The starting design is a 122-residue nanobody that brings all three of its CDR loops against a peptidoglycan binding-like domain-containing protein from Streptomyces. All structures and binding effects described here are computed, and none is measured.

Target: MASFNLRSPHAIQEALKVLGFDPGPSDGIVGPKTRNAVKAYQGSKNLTADGIVGPITRKALAEDLRALGHDVTE

Starting nanobody: QVQLVESGGGSVQAGGSLRLSCAASGSIFRIVAMGWYRQAPGKQRELVAAIYADGSTDYADFVKGRFTISRDNAKNTVYLQMNSLKPEDTAVYYCKAGVLDRSSGGRIAAYWGQGTQVTVSS

Predicted complex (target, then binder):
Amino acid sequence: MASFNLRSPHAIQEALKVLGFDPGPSDGIVGPKTRNAVKAYQGSKNLTADGIVGPITRKALAEDLRALGHDVTE
Amino acid sequence: QVQLVESGGGSVQAGGSLRLSCAASGSIFRIVAMGWYRQAPGKQRELVAAIYADGSTDYADFVKGRFTISRDNAKNTVYLQMNSLKPEDTAVYYCKAGVLDRSSGGRIAAYWGQGTQVTVSS
């Protein structure tokens, strides 16, 4: 069971991996693979797919991770 | 819209092994987690093991390395290899899948199997 701080780019990358969206390496660097994974995730949530993890996308990630039983700080 | 079918349960002597299987079928967009829960008579249902989309796993403390969860993505099937079984492991074992459901605004939906009995005799 993982604990996620969704203010961290590294934790966002790990969250995307857990949810089946490939952000590339979990290195905390927001590159093209991470932005594309965010866009794919946003599309799956019927959110604006801008590739940017703002408050709405962060809340969606938190809800999904909590539904899987993880601890999450937004 | 998702059906889970467990198999592999049965009776075994203490110290023995069983392998449980759970196959998911139906209208599946994306499985984000699969896992096993158990419920013994008079007890609450409790997590045994889970595996996530990235292949990472969680185990309950009582497993203590005796059980291994694994997955065959091509078959949408999860397995639980149960070694060194104890009478305390006697329970109904349930498969659970978390599925990303596009029709509910992308919320994760939980699906459960019917359960398979595991009985461990001393």

Residues are numbered sequentially along each chain, not by an antibody scheme. In CDR1, R30 hydrogen-bonds to the backbone of target G20 and rests on target F21, while V32 meets target L19. In CDR2, Y52 lies against target V18, L68 and H70, A53 pairs its backbone with that of target V18, and D54 sits beside target K17 and V18. Binder D58 bonds to the backbone of target M1. In CDR3, the backbone of G106 bonds to target K45, and I108 leans on target D64 and L68.

Each round mutates the best design so far, called the reference, and is judged against it.

## Round 1: D54E

With D54E, predicted binding goes down. Binder D54 sits near the negatively charged target E14, and glutamate keeps that like charge on a longer side chain. Repulsion may contribute, but the variant cannot be placed reliably on the target. The starting design remains the reference.

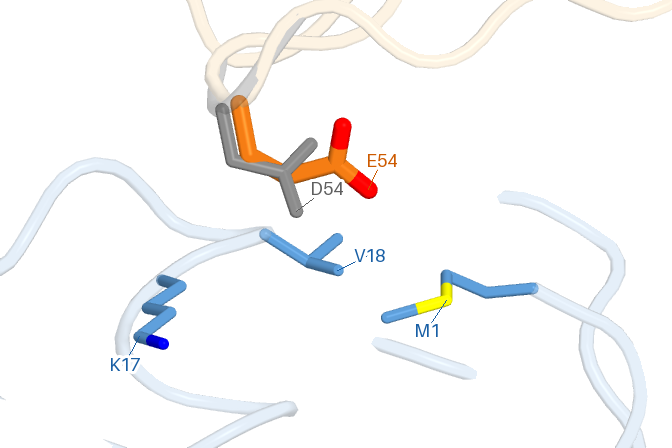
D54E beside target M1, K17 and V18, with the old side chain in gray, the new one in orange and target residues in blue. Here and below, any dashes link polar atoms that lie close in one sampled model; some don't hold up in repeat predictions, and the text doesn't count them.

## Round 2: A53I and S56V

A53I with S56V is expected to weaken binding. Binder A53 shares a backbone hydrogen bond with target V18, which binder S56 only grazes. Branched side chains may crowd this close approach, although the variant gives no dependable structure to check. Neither mutation is kept.

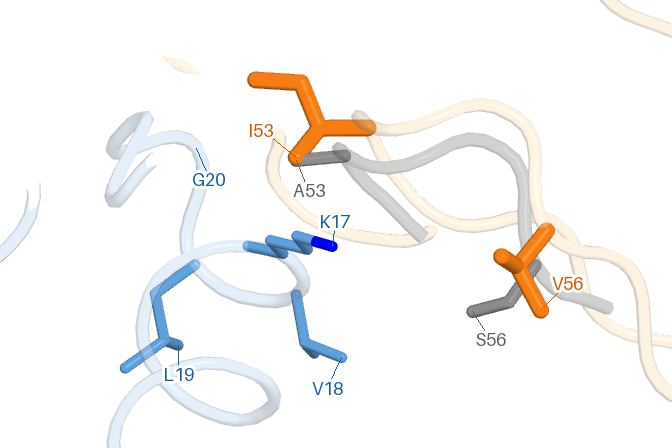
A53I and S56V near target K17, V18, L19 and G20.

## Round 3: A53L

For A53L, the predicted direction of binding is downward, and alanine stays. Again the binder's placement is uncertain. Both isoleucine and leucine now accompany a loss, suggesting little room for bulk where the two backbones meet.

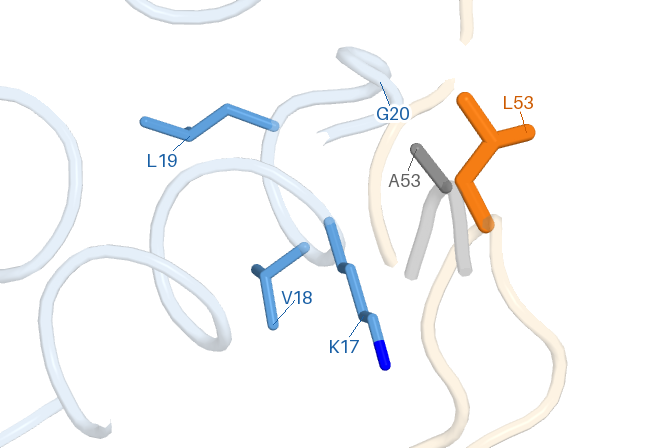
A53L near target K17, V18, L19 and G20.

## Round 4: D54L and G106T

When D54L and G106T are modeled, the complex is stabilized, and the pair enters the reference. Leucine removes the negative charge near target E14 and lies against target K17, G20 and D22, where a helix gives way to a loop. Threonine keeps the backbone bond to target K45 and adds packing against it.

Elsewhere, binder A33 reaches target L68, and binder I108 reaches target A67. Binder Y52 trades its packing with target L68 and H70 for a hydrogen bond to the histidine, and binder A53 loses its backbone bond. Less repulsion and added packing are both plausible causes, but neither mutation is tested alone.

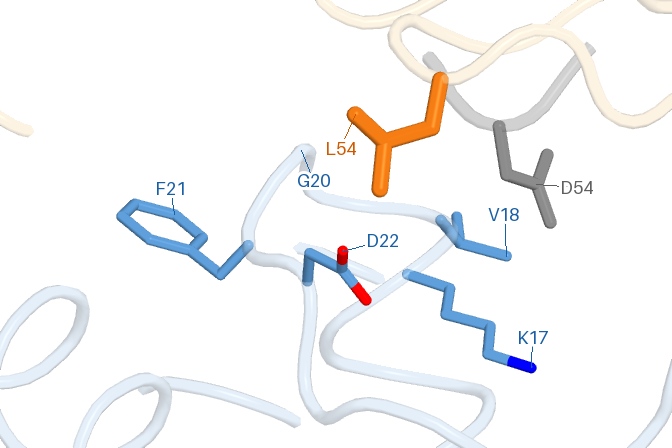
D54L among target K17, V18, G20, F21 and D22.

## Round 5: L100V

L100V seems to help predicted binding greatly and is carried forward. Neither side chain at this CDR3 position stays in contact with the target. Binder T106 gains contact with target S44, while binder R30 loses its bond to target G20. These shifts do not explain so large a gain. Valine, which branches close to the backbone, may favor a loop shape suited to the site.

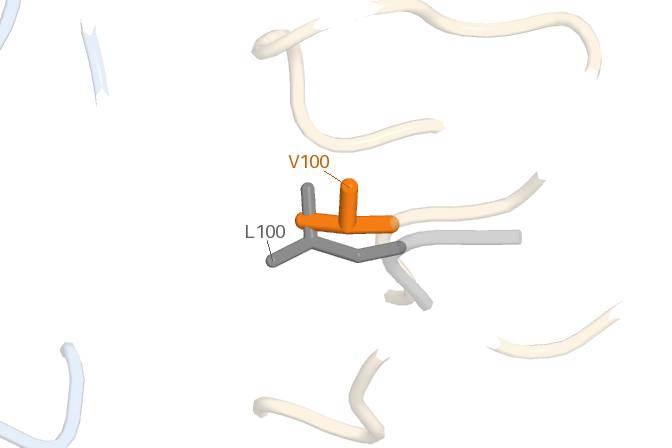
L100V, with no target residue close enough to be drawn.

## Round 6: Y52K and T106V

Once Y52K and T106V are introduced, the computed interaction weakens sharply, and both are dropped. No trustworthy arrangement of the complex emerges. Lysine would bring a charge to the nonpolar target V18, and valine would remove a hydroxyl beside the polar target S44 and K45. Either could be costly.

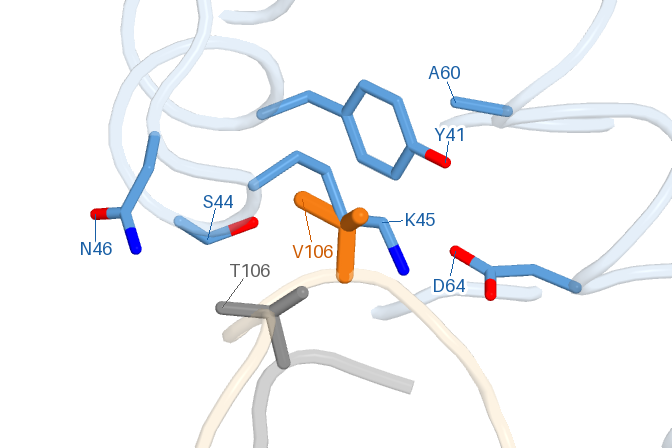
T106V laid onto the earlier design's pose, near target S44, K45 and N46.

## Round 7: V32M and I108V

With V32M and I108V, predicted binding falls a long way, so the reference stands. Methionine still meets target L19 and L68. The new valine still meets target D64 and A67, and even adds a backbone hydrogen bond to the aspartate. However, binder R30 loses the bond it makes in the reference to the backbone of target L19, and binder T106 leaves target S44. The cost may therefore lie away from the mutated positions.

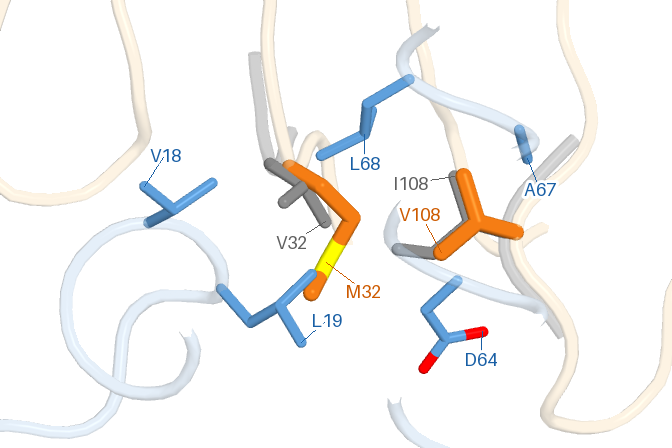
V32M and I108V with target V18, L19, D64, A67 and L68.

## Round 8: V32M

V32M alone is expected to weaken binding severely and is not kept. Methionine touches target L19 but no longer target L68, and binder R30 loses both its bond to target L19 and its contact with target F21. The longer side chain probably displaces CDR1. It could account for the previous round's loss, leaving the effect of I108V unknown.

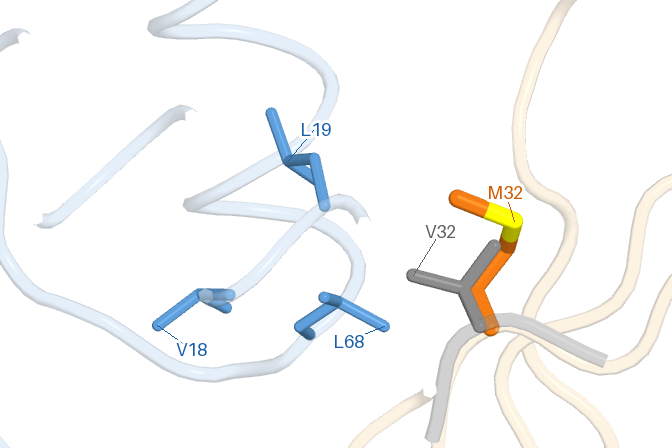
V32M beside target V18, L19 and L68.

## Round 9: R30Y and V32G

For R30Y with V32G, computed binding moves steeply downward, and the pair is discarded. The binder has no well-defined position. Tyrosine probably cannot reproduce arginine's bond to the backbone of target L19, while glycine removes the side chain that meets target L19 and L68.

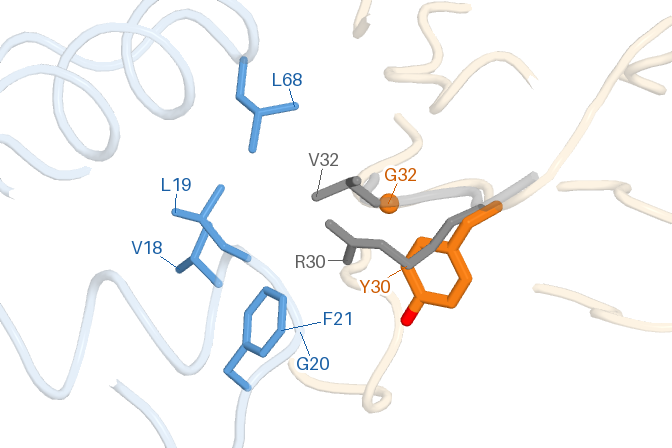
R30Y and V32G laid onto the earlier design's pose, near target L19, G20, F21 and L68.

## Round 10: V32L and Y52V

When V32L and Y52V are modeled, the complex is strongly destabilized, and neither is retained. The pair adds bulk beside target L19 and removes it beside target V18. Both replacements are hydrophobic, so shape may be the problem, but the structure is too uncertain to tell.

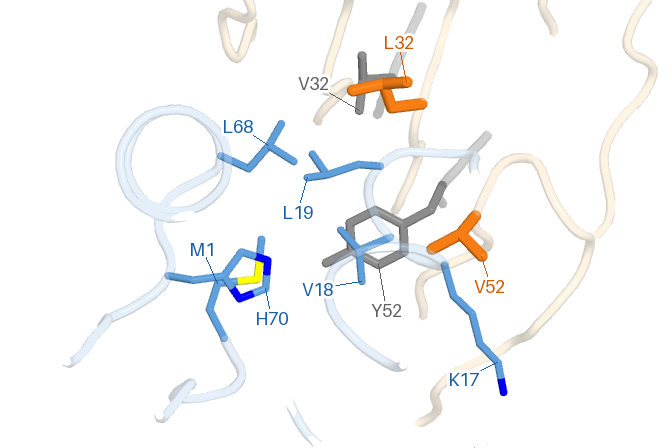
V32L and Y52V near target V18, L19, L68 and H70.

## Round 11: Y52L and A110V

Y52L with A110V appears to help predicted binding, and both join the reference. Leucine keeps the contact with target V18, while valine, like the alanine before it, only brushes target A67. Binder V32 and A33 lose contact with target L68, as does binder L47 with target M1. Leucine may fit the nonpolar surface better than tyrosine, but the contacts do not explain the gain, and the credit cannot be divided.

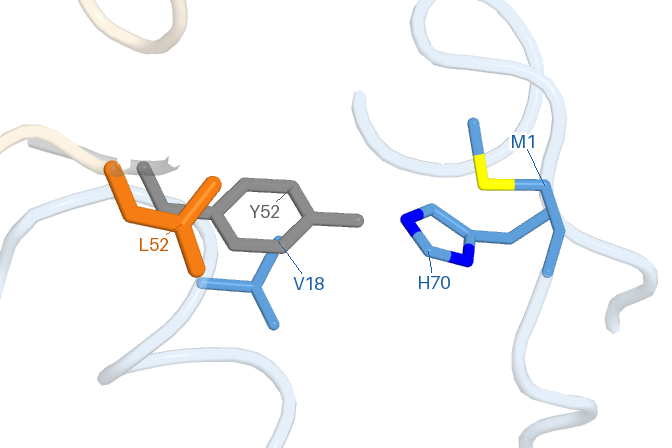
Y52L with target M1, V18 and H70.

## Round 12: I108L

Once I108L is introduced, the predicted interaction becomes much weaker, so isoleucine stays. Binder I108 spans target D64, A67 and L68 along one face of a helix, whereas leucine misses target A67. The two side chains have the same atoms, which suggests that the position of the branch matters here.

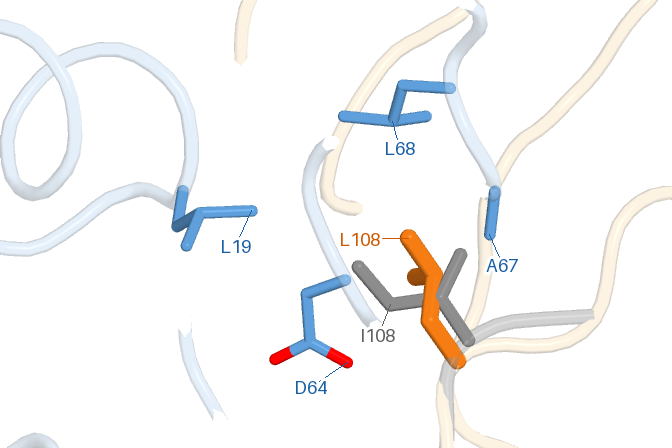
I108L against target L19, D64, A67 and L68.

## Round 13: V32S

With V32S, modeled binding drops sharply, and the reference is unchanged. The binder adopts a different pose, in which serine hydrogen-bonds to target K45 and D64 and the contact with target L19 is gone. These polar bonds apparently cannot replace the original hydrophobic fit.

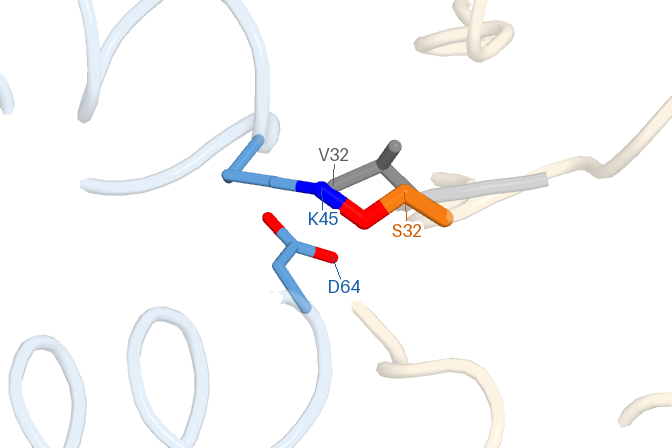
V32S near target K45 and D64, with the old binder laid onto the new pose.

## Round 14: L54N and A109P

L54N with A109P is expected to weaken binding greatly, and both are set aside. No reliable complex results. Asparagine may forfeit leucine's packing against target K17, G20 and D22. Binder A109 makes no lasting target contact, but proline could distort the backbone next to binder I108.

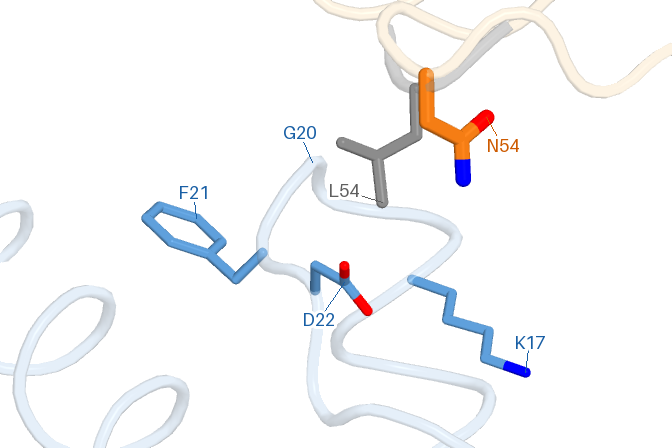
L54N laid onto the earlier design's pose, beside target K17, G20, F21 and D22.

## Round 15: V32G and G98N

For V32G with G98N, the predicted trend in binding is strongly downward, and neither is adopted. The binding geometry is unresolved. Glycine would give up the contact with target L19, and asparagine adds bulk where binder G98 skims target L68.

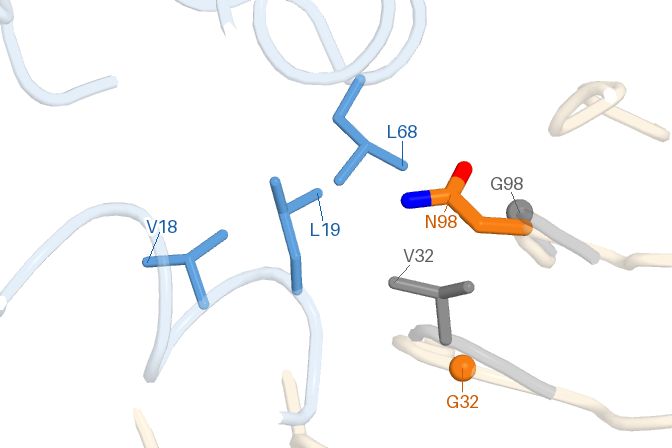
V32G and G98N laid onto the earlier design's pose, near target V18, L19 and L68.

## Round 16: R30I

When R30I is modeled, the complex is heavily destabilized, so arginine remains. Binder R30 bonds to the backbone of target L19 and lies against the ring of target F21. Isoleucine is shorter, has no side-chain hydrogen-bond donor, and keeps neither contact.

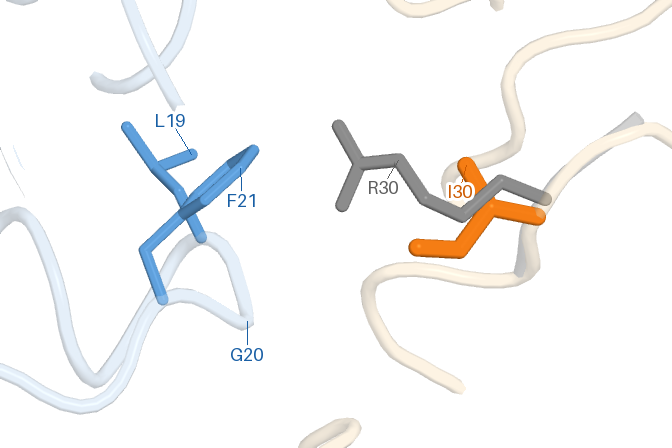
R30I near target L19, G20 and F21.

## Round 17: R30L

R30L seems to hurt predicted binding badly and is rejected. Like isoleucine, leucine makes no sustained contact with the target. Hydrophobicity alone appears insufficient beside target F21, where arginine's reach and hydrogen bonding probably both matter.

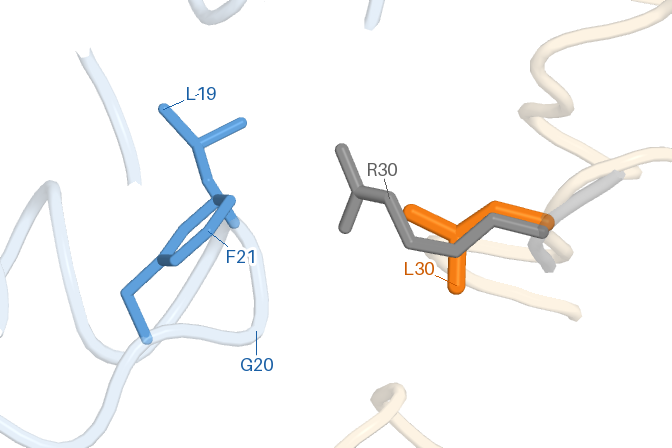
R30L near target L19, G20 and F21.

## Round 18: L52K and R107T

Once L52K and R107T are introduced, the computed interaction weakens greatly, and the reference holds. The variant finds no convincing placement. Lysine would again put a charge beside target V18, and threonine cannot form the salt bridge that binder R107 makes with target E63. Their separate costs are unknown.

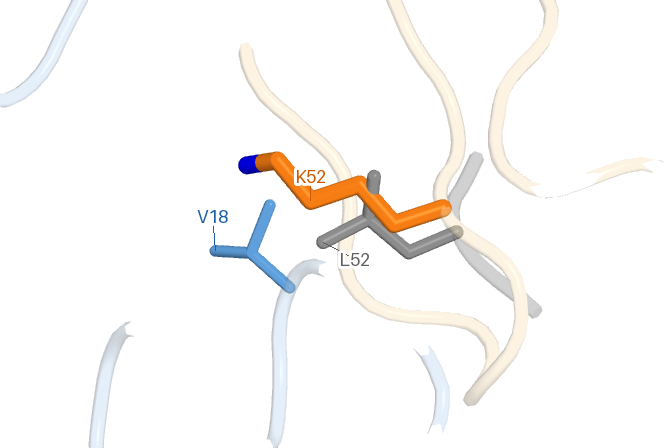
L52K beside target V18.

## What the predictions favor

The best design is the reference from round 11, carrying Y52L, D54L, L100V, G106T and A110V. It is predicted to bind far better than the starting nanobody, and its interface is modeled with confidence.

Final nanobody: QVQLVESGGGSVQAGGSLRLSCAASGSIFRIVAMGWYRQAPGKQRELVAAILALGSTDYADFVKGRFTISRDNAKNTVYLQMNSLKPEDTAVYYCKAGVVDRSSGTRIAVYWGQGTQVTVSS

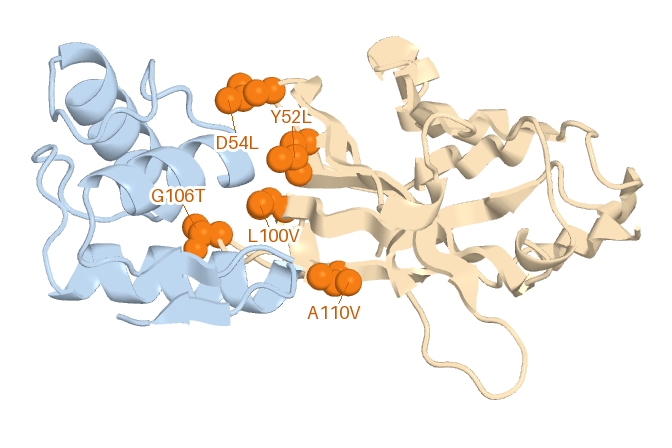
The final complex, with the target in pale blue, the binder in pale orange and the side chains that differ from the start as orange spheres.

The clearest preferences come from single mutations. The predictions favor arginine at binder position 30, to reach the backbone of target L19 and the ring of target F21. They favor a compact, nonpolar valine at 32 against target L19, and isoleucine at 108 along the target helix bearing D64, A67 and L68. Valine at 100 is strongly preferred to leucine, probably for an indirect reason.

Paired mutations give less specific support to leucine at 52 against target V18, leucine at 54 against target K17, G20 and D22, and threonine at 106 against target K45. Valine at 110 arrives with a gain, but its contribution is unknown. Binder R107 adds a salt bridge to target E63, and binder K96, never mutated, bonds to the backbone of target L68.

The predictions argue against bulk at binder position 53, a longer or polar side chain at 32, and aliphatic replacements at 30. More tentatively, they disfavor negative charge at 54 and lysine at 52. Overall, they favor nonpolar side chains closely matched in size and branching to the target's helices, supported by long, basic residues that reach its backbone and an acidic side chain.